Student: The target is the type I-E CRISPR-associated protein Cas6/Cse3/CasE from Enterobacteriaceae: SRFNLRANPTICKAGKRHDLLMEAKRQVKAQMGSQDIWLCQQQAALAWLSRQGEQHGFSLCESNVDAYRQQQIRREKARQMIQFSSVDYSGVLVVNDPERFLQRLAVGFGKSRAFGCGMMMIKPGDGE

The starting binder is a nanobody: EVQLVESGGGLVQAGGSLRLSCVASGIPIKDLYLAWYRQPPGNERDWVATIVYDARNYADSVKGRFTVSRDNAKNTLYLQMNSLEPEDTATYYCWDTRNRIWGQGTLVTVSS

Folding the sequences together gives this model.
């Protein structure tokens, strides 16, 4: 099946939640300086999605990391600015466990689901 | 010590195919985040493809023509290159992001 997903992947370190791709960027800069930061961020993002598949009953055949963006939403009632990051994925997956997949699909993947992250969109794929 | 060795390069006519190999030693390849890069003559290295577990990603210029894969039993990363074009002429390198190791490269020349 073809899929699209906007997600907010995070990692928990020492009891604190961090943006996964920002953490990947930080690690590369500390070691390598001007190395291909985007490659390291793509790899972290792909590893996260692969682990979601392992946990929730799907495998990846192809997965692109199309964008990484900082999002801002103004809360009118509280006059507050909400900030989070989003990662856009597209590609092809195979459902290995339809029950587990459908259960997670309904709940969503990753954080910031109240702001449009975590909803995977599925379209039937050729021969999958 | 971790070491990466590429092979499979050579001279090929446009429209042809080659399969490159990158043999890893010193660490199981299944645990690595690996990428293929290429360096055209006189230019900088360009990213070509990435594989992380079962996820694969490709540069736009090679999508549909190149396929990255691995064989964990042989500790080998592959790059299958189909429908080769003269613009694909380059030295191809495998890259291990975690240990920051390049292979020595394998030259691919695509003639018209």
């Amino acid at each position: 099946s073809r899929f699209n997903l906007r997600a907010n992947p995070t990692i928990c370190k020492a009891g604190k939640r961090h943006d996964l791709l920002m953490e990947a960027k930080r690690q590369v800069k500390a070691q390598m300086g001007s190395q291909d930061i985007w490659l390291c961020q793509q790899q972290a993002a792909l590893a996260w999605l692969s682990r979601q598949g392992e946990q929730h009953g799907f495998s990846l055949c192809e997965s692109n990391v199309d964008a990484y963006r900082q999002q801002q939403i103004r809360r009118e009632k509280a006059r507050q600015m909400i900030q989070f990051s989003s990662v856009d994925y597209s590609g092809v997956l195979v459902v290995n466990d339809p029950e587990r997949f459908l259960q997670r699909l309904a709940v969503g993947f990753g954080k910031s689901r109240a702001f449009g992250c975590g909803m995977m969109m599925i379209k039937p794929g050729d021969g999958e | 010590e971790v070491q990466l060795v590429e092979s499979g390069g050579g001279l090929v006519q446009a429209g042809g195919s080659l399969r490159l190999s990158c043999v890893a030693s010193g660490i199981p390849i299944k645990d690595l985040y690996l990428a293929w890069y290429r360096q055209p003559p006189g230019n900088e290295r360009d990213w070509v493809a990435t594989i992380v577990y079962d996820a694969r990603n490709y540069a736009d210029s090679v999508k549909g023509r190149f396929t990255v894969s691995r064989d964990n039993a042989k500790n080998t990363l592959y790059l299958q290159m189909n429908s080769l074009e003269p613009e694909d002429t380059a030295t191809y390198y495998c890259w291990d992001t975690r240990n920051r190791i390049w292979g020595q490269g394998t030259l691919v020349t695509v003639s018209s």

Where do they meet?

Tutor: The binder covers a helix bearing target Leu39, Gln43, Leu46 and Ala47. Its CDR2 also meets the target strand around Cys61 to Asn64, while CDR3 reaches target loop residues Gln31 and Met32. Numbering is sequential along each chain, not by an antibody scheme. All structures and outcomes here are computed rather than measured. Each step mutates the best design so far, the template.

Student: Is p.Asn57Ser deleterious to binding?

Tutor: No, it is predicted to be highly advantageous, and it enters the template. In CDR2, Asn57 hydrogen-bonds to target Gln42 and rests against Asn64. Serine keeps that bond and adds others to target Asn64 and the Ser63 backbone. The shorter side chain may fit better beside the strand.

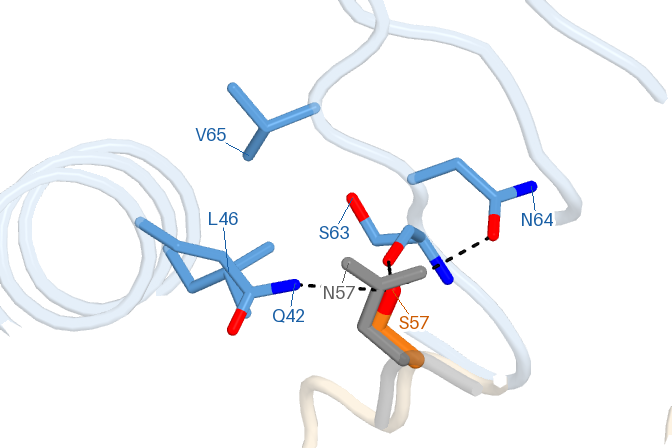
The p.Asn57Ser site near target Gln42, Ser63 and Asn64, with the old side chain gray, the new one orange and target residues blue. Dashes in these pictures mark polar contacts in a single prediction; the description keeps to bonds found in a majority of the models.

Student: Does p.Val52Gln make the binder stick better?

Tutor: No, predicted binding is much worse, so valine stays. This CDR2 residue sits against target Gln43 and Ala47, whereas the variant has no reliable pose. A longer, polar side chain probably fits poorly so near the helix.

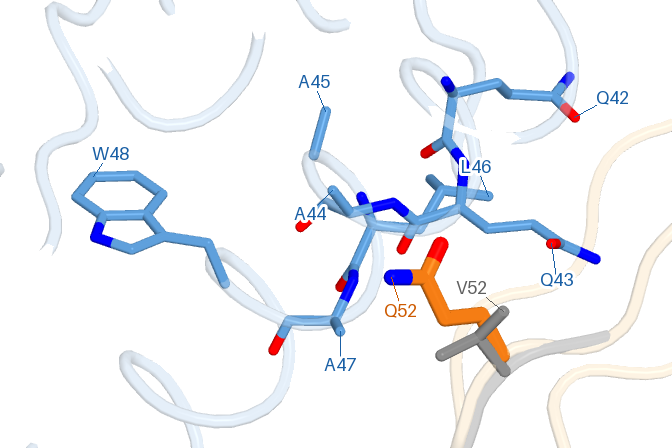
The p.Val52Gln variant overlaid on the template's pose, by target Gln43, Leu46 and Ala47.

Student: Does p.Arg56Tyr + p.Arg98Leu retain, exceed or fall short of the template's binding?

Tutor: It exceeds it in the prediction, and both mutations carry forward. Binder Arg56 hydrogen-bonds to the target Cys61 backbone and pairs its own backbone with Ser63. Tyr56 pairs backbones with both and lies against Cys61 and Glu62. Position 98 in CDR3 has no lasting contact before or after. Better strand pairing is a plausible cause, but neither mutation is tested alone.

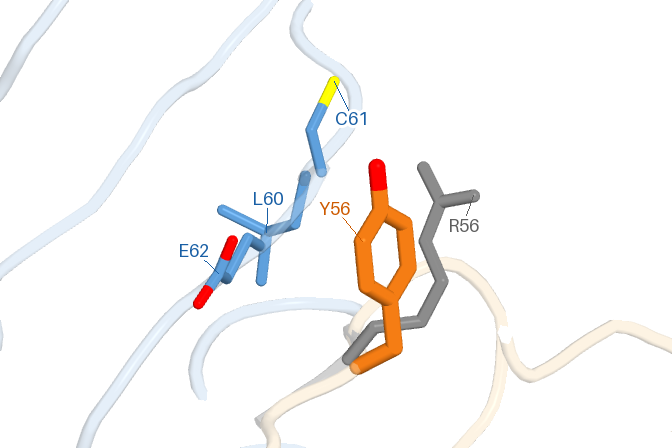
The p.Arg56Tyr site beside target Leu60, Cys61 and Glu62.

Student: Which way does p.Ser57Arg + p.Arg100Tyr shift affinity?

Tutor: Sharply downward, as modelled. In the template, Ser57 now only grazes the target strand, while Arg100 in CDR3 bonds to the target Gln27 backbone and touches Gln31. The variant cannot be placed with confidence, and either mutation could be responsible.

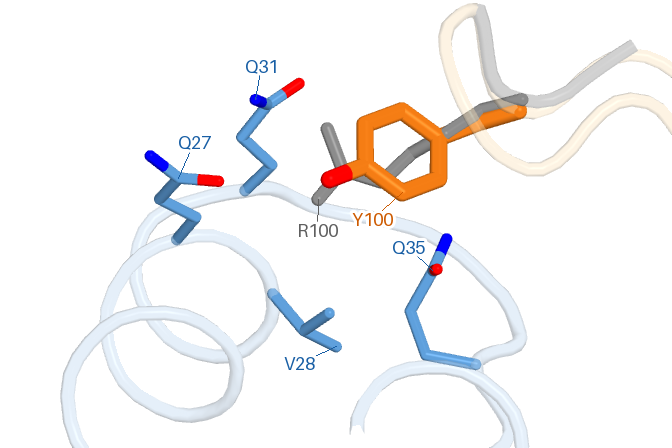
The p.Arg100Tyr mutation overlaid on the template's pose, near target Gln27, Val28 and Gln31.

Student: True or false: with p.Asp54Asn + p.Tyr56Lys, the binder no longer binds as well as the template.

Tutor: True, it is predicted to bind less well. Asp54 in CDR2 hydrogen-bonds to target Ser50 and the Leu60 backbone, while asparagine merely brushes the strand. Lys56 keeps the backbone bond to target Ser63 but loses Cys61 and Glu62. Both changes may loosen the hold on the strand.

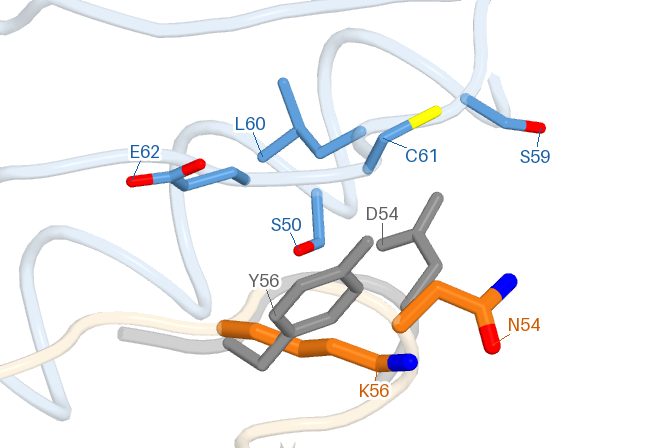
The p.Asp54Asn + p.Tyr56Lys sites with target Ser50 and Ser59 to Glu62.

Student: Is p.Val52Phe deleterious?

Tutor: Yes, severely so in the prediction. Valine's fit against target Gln43 and Ala47 gives way to an uncertain pose. Phenylalanine is hydrophobic too, which suggests that size is the difficulty.

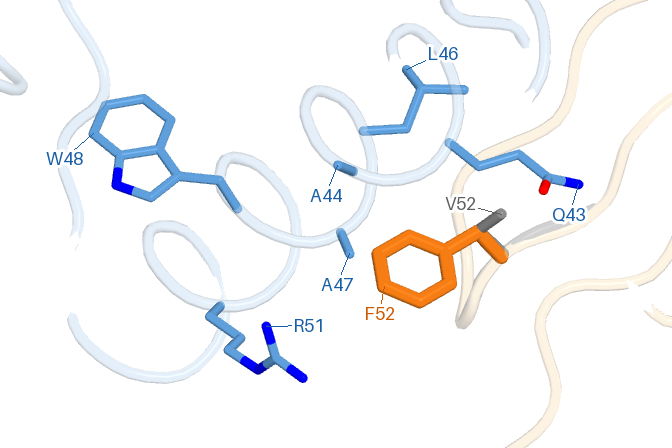
The p.Val52Phe variant overlaid on the template's pose, by target Gln43, Ala47 and Arg51.

Student: Does p.Ala35Met improve binding?

Tutor: Yes, computed binding improves, and this becomes the template. Ala35 in CDR1 scarcely reaches target Leu39 and Gln43, whereas methionine packs against both and against Cys40. Its flexible, nonpolar chain probably fills spare room along the helix. The gain comes even though binder Asp54 loses its hydrogen bonds.

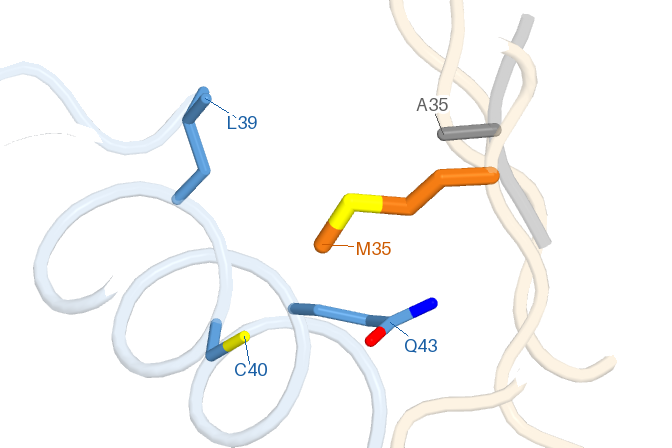
The p.Ala35Met site with target Leu39, Cys40 and Gln43.

Student: How does p.Val52Ile compare with the template?

Tutor: Its predicted binding falls far short. Val52 now nestles against target Gln43, Leu46 and Ala47, and isoleucine yields no dependable pose. Apparently even one extra carbon is too much here.

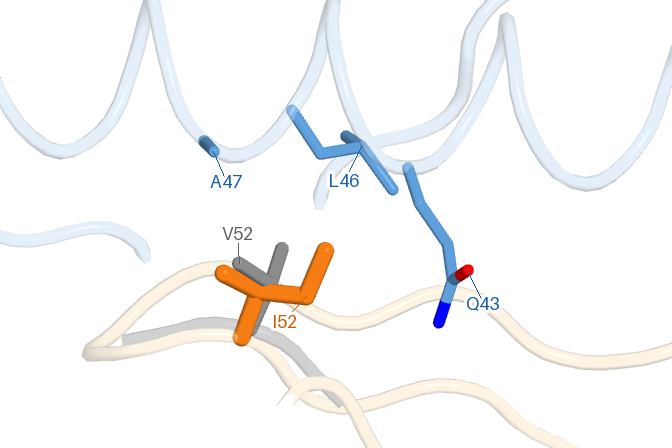
The p.Val52Ile site with target Gln43, Leu46 and Ala47.

Student: In which direction does p.Tyr33Val + p.Leu34Asn move affinity?

Tutor: Downward; a large drop is expected. Both CDR1 residues bond through their backbones to target Gln43, and Tyr33 also covers Ala47 and hydrogen-bonds to Arg51. The variant has no trustworthy pose. Losing the ring or disturbing the loop could explain it, but this step cannot separate the two.

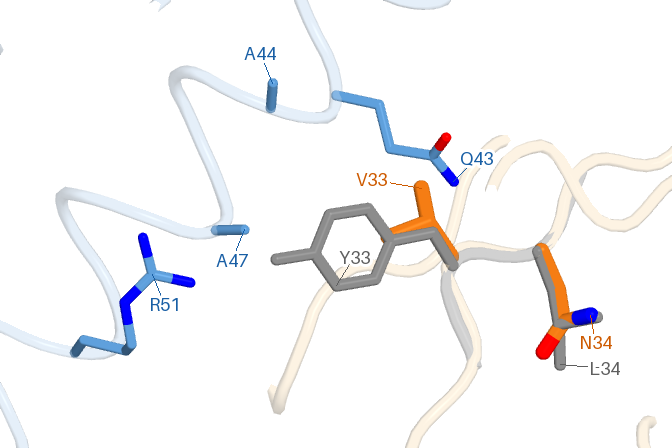
The p.Tyr33Val + p.Leu34Asn variant overlaid on the template's pose, by target Gln43, Ala47 and Arg51.

Student: True or false: p.Tyr53His weakens binding.

Tutor: False; it is predicted to bind about as well, and the template keeps tyrosine. The smaller ring in CDR2 still touches target Ala47 and Ser50 but loses Arg51. Binder Asp54 regains its bonds to target Ser50 and Leu60, which may compensate.

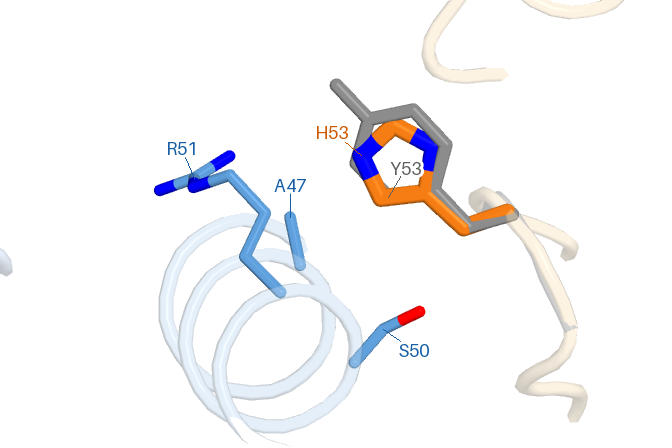
The p.Tyr53His site with target Ala47, Ser50 and Arg51.

Student: Is p.Asp54Met + p.Arg100Asn deleterious?

Tutor: Yes, strongly, by prediction. Binder Asp54 rests on target Ser59, while methionine only skims Ser50 and Leu60. At binder position 100, packing against target Val28 and Gln31 is exchanged for a hydrogen bond to Gln31. Both positions lose packing, so this step alone cannot divide the blame.

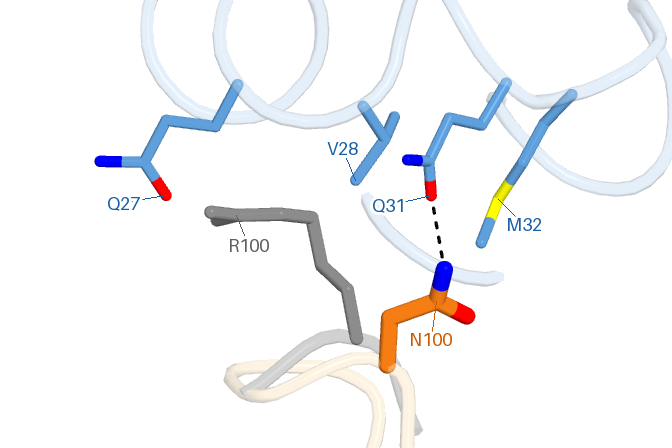
The p.Arg100Asn site with target Val28, Gln31 and Met32.

Student: Does p.Arg100Asn alone make the binder stick better?

Tutor: No, modelled binding is worse. Asparagine gives up target Val28 and Gln31 for a faint touch on Lys29, probably because it lacks arginine's reach. The milder loss suggests that p.Asp54Met adds harm of its own in the previous step.

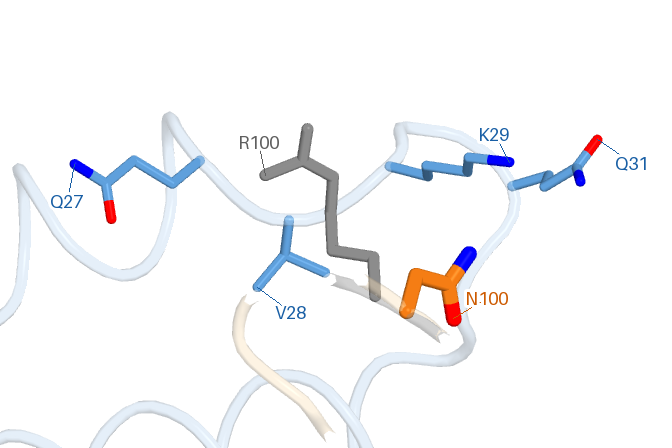
The p.Arg100Asn site with target Val28, Lys29 and Gln31.

Student: Does p.Tyr33Arg + p.Ser57Pro match, exceed or fall short of the template?

Tutor: It falls far short in predicted binding. Arg33 lies against target Gln43 and Ala44 but lacks tyrosine's hydrogen bonds and Ala47 contact. Pro57 packs against target Leu46, which serine only grazes, yet neighbouring binder Tyr56 loses target Cys61 and Glu62. Proline may distort the strand pairing, and arginine may be unwelcome near target Arg51.

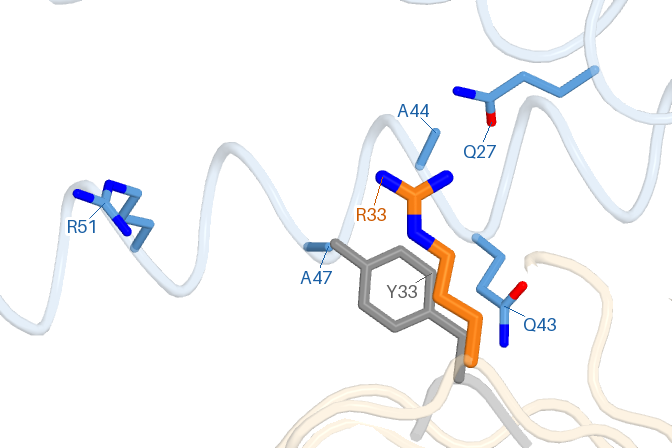
The p.Tyr33Arg site with target Gln43, Ala44, Ala47 and Arg51.

Student: Which way does p.Asp54Trp shift affinity?

Tutor: Steeply downward, in the prediction. Aspartate sits against target Ser59, and with tryptophan no convincing pose emerges. The bulky ring may not fit where helix and strand meet.

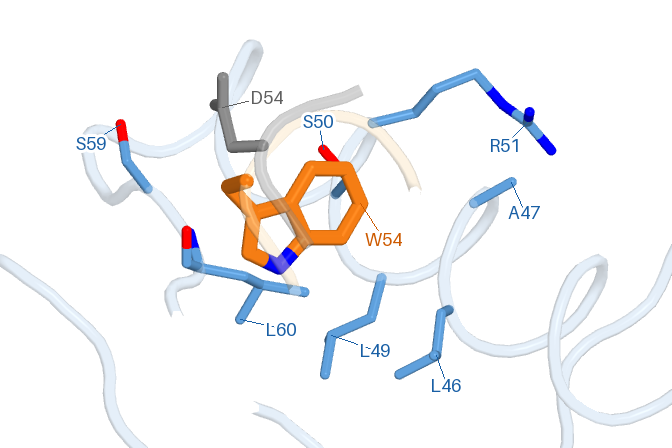
The p.Asp54Trp variant overlaid on the template's pose, by target Ser50, Ser59 and Leu60.

Student: True or false: p.Leu34Met + p.Arg100Trp binds less well than the template.

Tutor: True, far less well, as computed. The template's Leu34 backbone bonds to target Gln43, and its Arg100 lies along target Val28 and Gln31. The variant's placement is too uncertain for contacts to explain the loss.

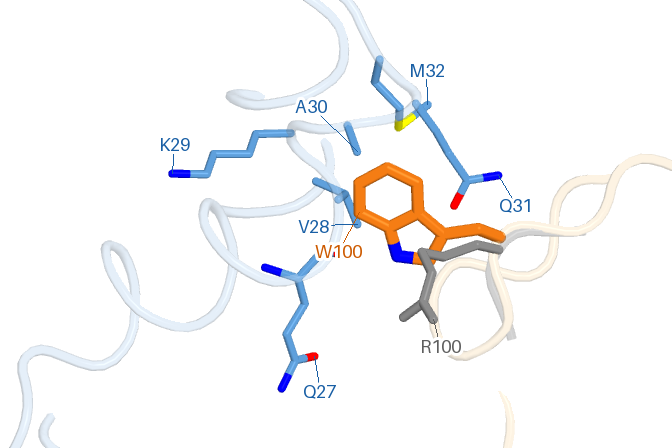
The p.Arg100Trp mutation overlaid on the template's pose, near target Val28, Gln31 and Met32.

Student: Is p.Val52His + p.Tyr56Arg deleterious?

Tutor: Yes, the predicted loss is large. Binder Val52 holds the target helix and Tyr56 the strand, and replacing both leaves no reliable pose. Crowding at position 52 would fit the earlier steps, though the return to Arg56 may contribute.

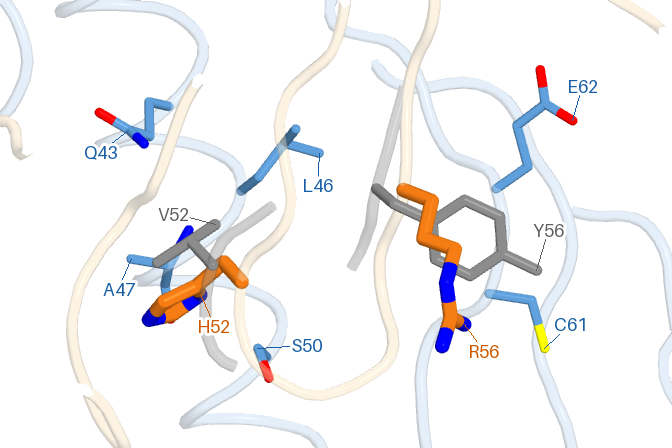
The p.Val52His + p.Tyr56Arg variant overlaid on the template's pose, by target Gln43, Ala47, Cys61 and Glu62.

Student: Which design is best overall?

Tutor: The one carrying p.Ala35Met + p.Arg56Tyr + p.Asn57Ser + p.Arg98Leu, which has a confidently modelled interface and is predicted to bind far better than the start: EVQLVESGGGLVQAGGSLRLSCVASGIPIKDLYLMWYRQPPGNERDWVATIVYDAYSYADSVKGRFTVSRDNAKNTLYLQMNSLEPEDTATYYCWDTLNRIWGQGTLVTVSS

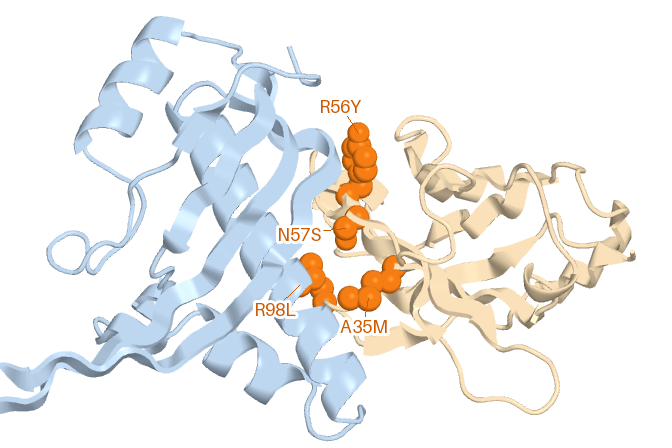
The final complex, with the target pale blue, the binder pale orange and side chains that differ from the start as orange spheres.

Student: What does this target want from a binder?

Tutor: Along the target helix, the predictions favor a long nonpolar Met35 and a compact Val52. Binder Tyr33, Leu34 and Thr97 hydrogen-bond to target Gln43, though their individual worth is untested, and position 53 accepts tyrosine or histidine.

Beside the target strand, they favor a small Ser57, a short, polar Asp54 and probably Tyr56 with its backbone pairing. Near target Val28 and Gln31, they prefer the long Arg100. Binder Leu98 comes along without a steady contact.

They argue most clearly against enlarging Val52, putting bulk at position 54 or shortening Arg100 to asparagine. Replacing Tyr33, Leu34 or Tyr56, or putting arginine or proline at 57, also looks unfavorable, although that evidence comes only from paired mutations.